# A nanobody against the small subunit of 3-isopropylmalate dehydratase

The target is the small subunit of bacterial 3-isopropylmalate dehydratase, an enzyme of leucine biosynthesis.

Target sequence: MKELNPLHPVRGRAWVFGDDVNTDVIHPPSFFSLDREVVKRGLFHEFNPELQPAIVPGDMIIGGRNFGCGSSRETSIQSLLLNRIAAIVAVDFARIFYRSATNNALPCVSFADPADRHRIKAGQRIELDFDTWTLHTDADDHIALEPPGAFVQRIWRAGGLLEILDKREKIGSG

Starting nanobody (VHH): QVQLQESGGGLVQAGGSLRLSCAASGSISRFIRAGWYRQAPGKQREFVAISSDNGAAHAGSVKGRFTISRDNAKNTVYLQMNSLEPEDTAVYYCNVDTERGEYWGQGTQVTVSA

Residues are numbered sequentially along each chain, not by an antibody scheme. The site on the target combines strand residues R13, W15, G123 and R125 with a helical stretch from E50 to A54 and loop residues including I55, V56 and D59. All structures here are computed, and every effect on binding is judged from a model's assessment of the predicted interface rather than measured.

## Around the target's R13 and helix

R33->Q, in CDR1, is predicted to bind more weakly than the starting design. The binder's arginine lies against target R13 and V56, hydrogen bonds to the backbone of A54 and forms a salt bridge with D59. Glutamine removes a like charge beside R13, but it cannot make that bridge, and the mutant has no reliable placement on the target.

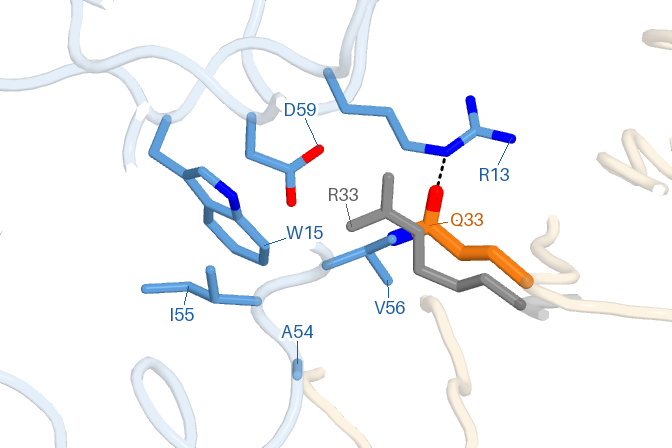
R33->Q near target R13, A54, V56 and D59, with the old side chain gray, the new one orange and target residues blue. Throughout, dashed lines are the polar contacts of just the one model drawn; a bond that most other predictions lack is treated as absent in the text.

With N95->G, in CDR3, predicted affinity decreases. The asparagine hydrogen bonds to target R13, and glycine has no side chain to do so. Added flexibility may also cost something, though the modelled complex is too uncertain to tell.

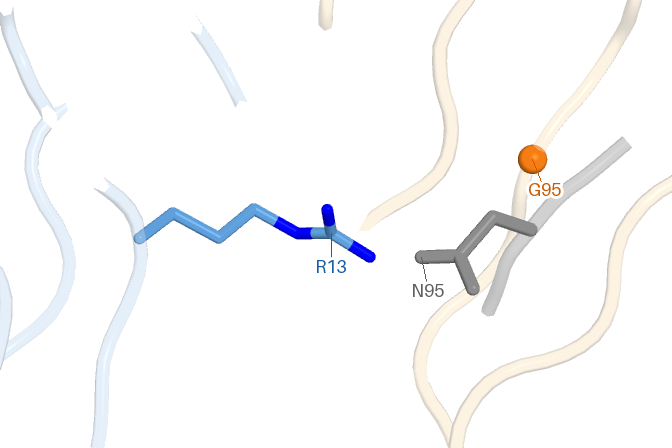
N95->G beside target R13.

S52->L, in CDR2, scores below the starting design. The serine hydrogen bonds to the backbone of target P53, in the helix. Leucine is bulkier and has no hydroxyl, either of which could explain why no dependable binding mode emerges.

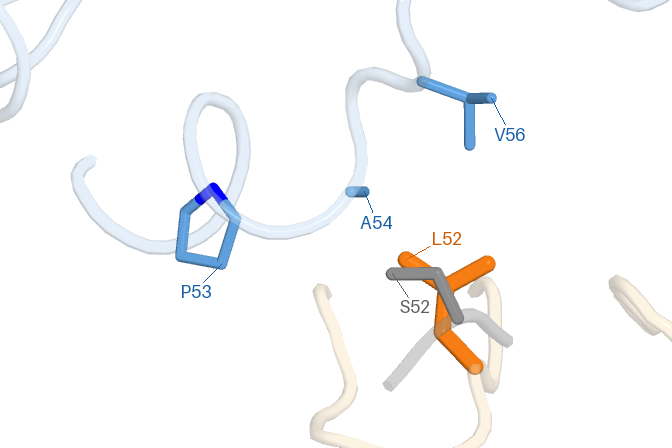
S52->L with target P53, A54 and V56.

Back in CDR1, R33->Y is predicted to impair binding. An aromatic ring could in principle cover target V56 or stack on R13, but it offers D59 no countercharge. The docking is uncertain, so the missing salt bridge is only a plausible cause.

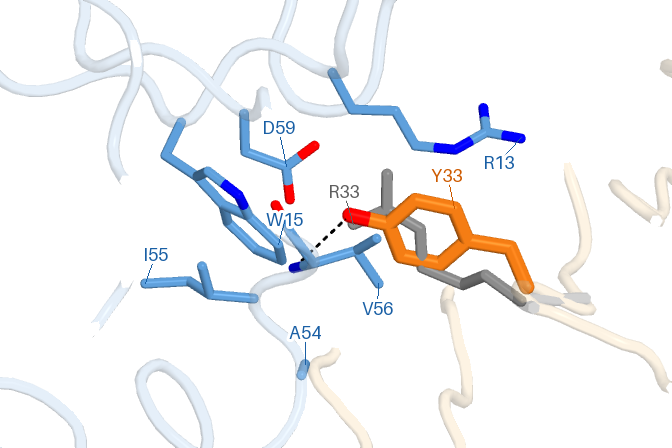
R33->Y among target R13, A54, V56 and D59.

The CDR2 mutant N54->F is predicted to bind more weakly. The asparagine rests on target P53, and although aromatic rings often pair well with proline, this mutant finds no convincing orientation. The spot may suit a flexible, polar side chain better than a rigid ring.

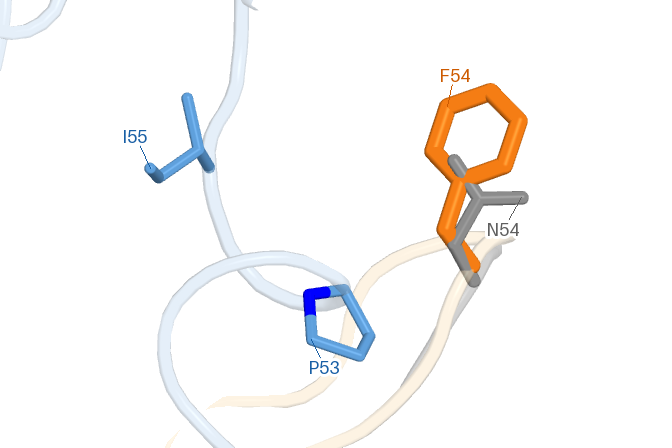
N54->F next to target P53 and I55.

R33->I scores below the starting design. Isoleucine is a reasonable hydrophobic partner for target V56, but its short, branched side chain cannot reproduce arginine's bonds to the A54 backbone and D59. Its own contacts cannot be read with confidence.

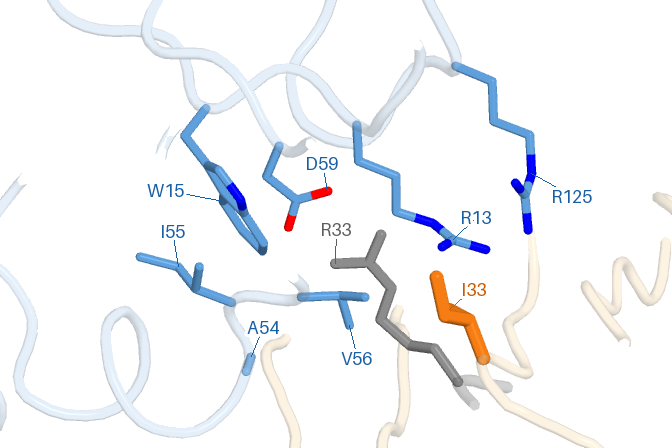
R33->I with target R13, A54, V56, D59 and R125.

Predicted affinity also decreases with R33->K, so the starting design remains the current lead. Lysine keeps the positive charge, yet the complex is poorly defined. Charge alone therefore seems insufficient, and arginine's longer reach and broad guanidinium group may be what lets it engage target D59 and the A54 backbone together.

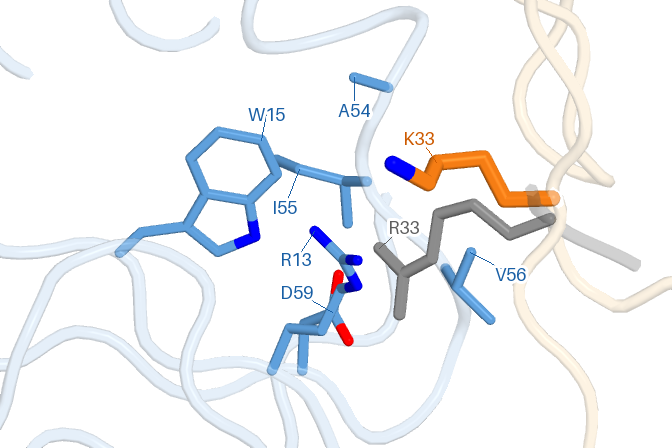
R33->K near target R13, A54, V56 and D59.

## CDR2 against W15 and the helix

A57->V is predicted to improve binding and becomes the current lead. The binder's alanine touches only target W15, whereas valine also reaches E50 and A54 in the helix. Binder F47 and I50 now settle against W15 as well. The extra methyl groups probably fill a gap and help a hydrophobic cluster close around the tryptophan.

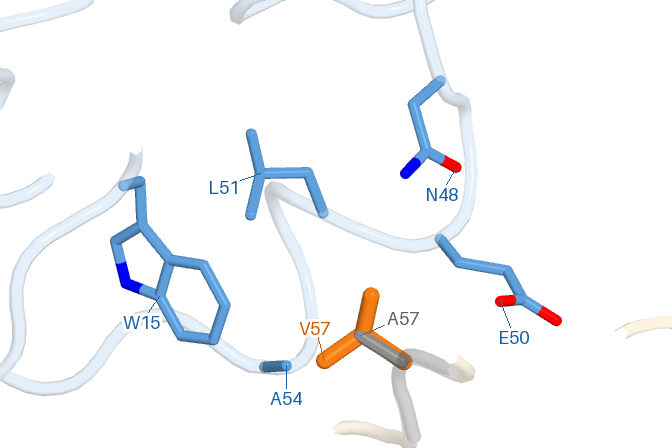
A57->V with target W15, E50, L51 and A54.

Adding N54->R brings a large increase in predicted affinity, and the change is carried forward with V57. The arginine still lies on target P53 and adds hydrogen bonds to the backbone of P53 and I55. Carbonyls at the end of a helix often lack partners, so a long, positively charged donor should suit this spot. That reading also fits the phenylalanine result, since its ring can donate no such bonds.

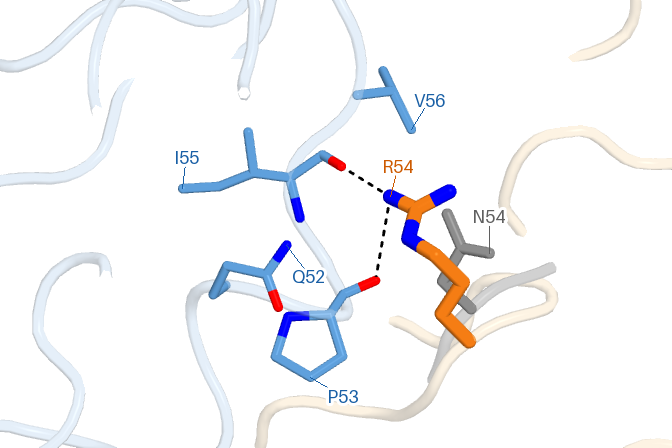
N54->R beside target Q52, P53, I55 and V56.

V57->K scores far below the current lead. Lysine might seem a match for target E50, but it replaces a valine nestled against W15 and A54, and no trustworthy pose results. A long, charged side chain probably fits badly in this compact, largely nonpolar space.

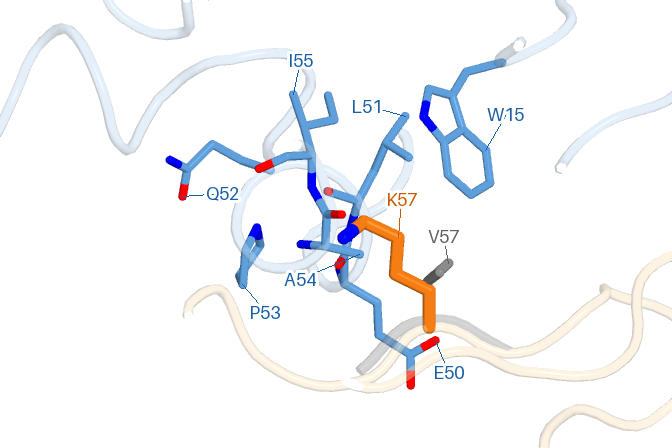
V57->K laid onto the earlier design's pose, near target W15, E50 and A54.

## CDR3, CDR1 and the target's arginines

R100->S, in CDR3, leaves predicted affinity essentially unchanged and is not kept. Neither side chain makes a persistent contact with the target, which suggests that this position contributes little to the interface.

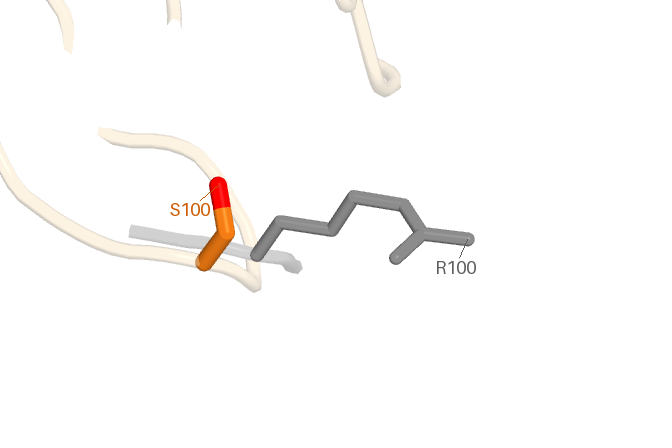
R100->S, with no target residue near enough to be drawn.

The mutant R33->N is predicted to bind much more weakly than the current lead. Asparagine is neutral and probably too short to span target V56, the A54 backbone and D59 as arginine does. Even with V57 and R54 present, the binder can no longer be placed reliably.

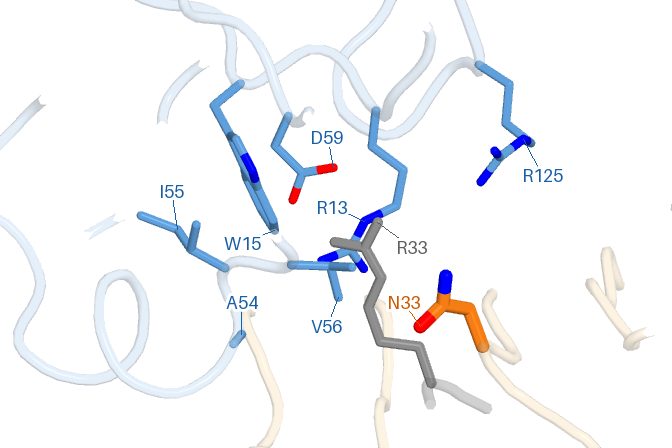
R33->N among target R13, A54, V56, D59 and R125.

N95->E is predicted to impair binding. The hydrogen bond to target R13 becomes a salt bridge, which looks favorable, so the contacts do not explain the result. One possibility is that binder D97 and E102 already pair with R13, and another carboxylate crowds them with like charge. Together with the glycine result, this points to a neutral, polar side chain here.

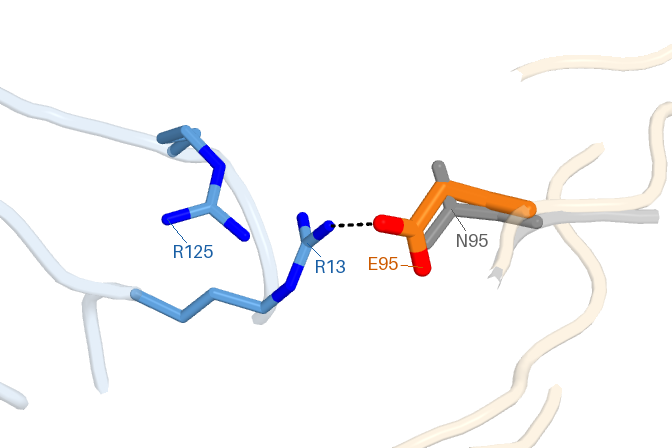
N95->E with target R13 and R125.

## Over the target's strands

With I50->E, in CDR2, predicted affinity decreases sharply. The binder's isoleucine sits against target W15, whereas the glutamate mutant has no well-defined binding mode. Burying a carboxylate against the indole ring would be costly and would likely disrupt the hydrophobic cluster.

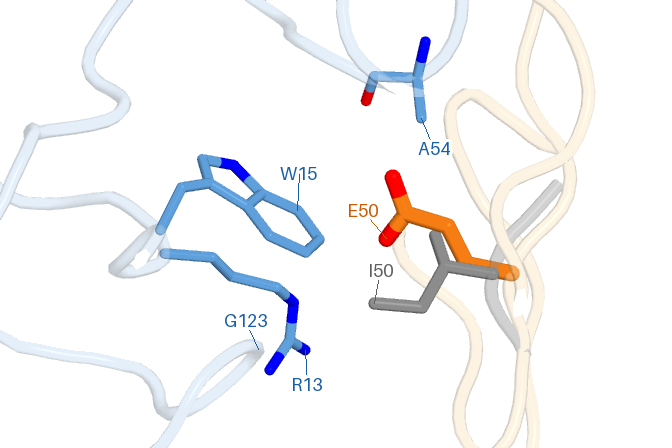
I50->E laid onto the earlier design's pose, with target R13, W15, A54 and G123.

D97->E, in CDR3, is predicted to bind more tightly and becomes the current lead. Glutamate keeps the salt bridges to target R13 and R125 and also packs against R13. Its extra methylene probably gives the same charge a more comfortable reach.

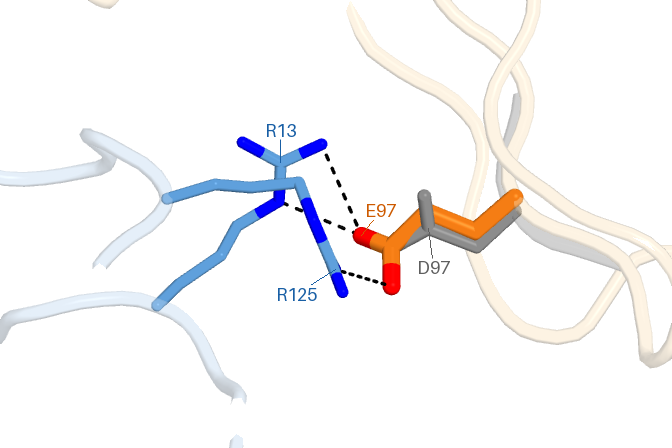
D97->E beside target R13 and R125.

## The interface as a whole

The best design is A57->V + N54->R + D97->E. It scores far above the starting design, and its interface is predicted with confidence.

Final sequence: QVQLQESGGGLVQAGGSLRLSCAASGSISRFIRAGWYRQAPGKQREFVAISSDRGAVHAGSVKGRFTISRDNAKNTVYLQMNSLEPEDTAVYYCNVETERGEYWGQGTQVTVSA

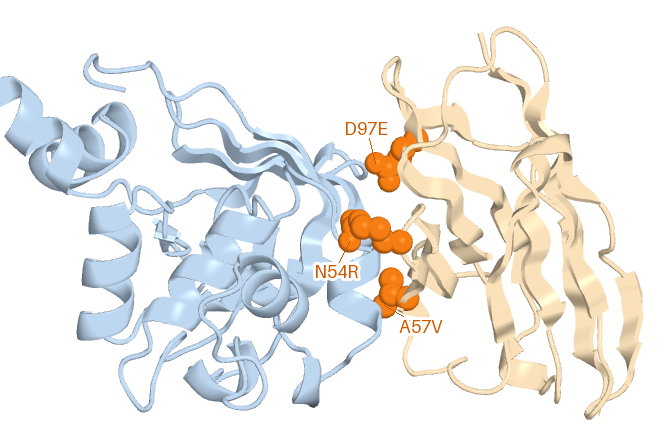
The final complex, with the target pale blue, the binder pale orange and the side chains from A57->V + N54->R + D97->E as orange spheres.

The predictions favor a binder that matches three kinds of surface. Target W15 wants nonpolar cover from binder F47, I50 and a compact V57. The helix wants hydrogen bonds, from binder S52 and a long R54 to the backbone around target P53, and from binder H58 to target E50. Target R13 and R125 want an acid with the reach of binder E97, while binder E102 and the neutral Y37 and N95 complete the surroundings of R13. Between these regions, binder position 33 favors arginine, paired with target D59, over every replacement tried, including lysine.

The changes to avoid, on the same predictions, are glutamate at binder position 50 or lysine at 57, which put charge beside W15, bulky hydrophobic side chains at 52 or 54, and either removing the side chain at 95 or making it acidic.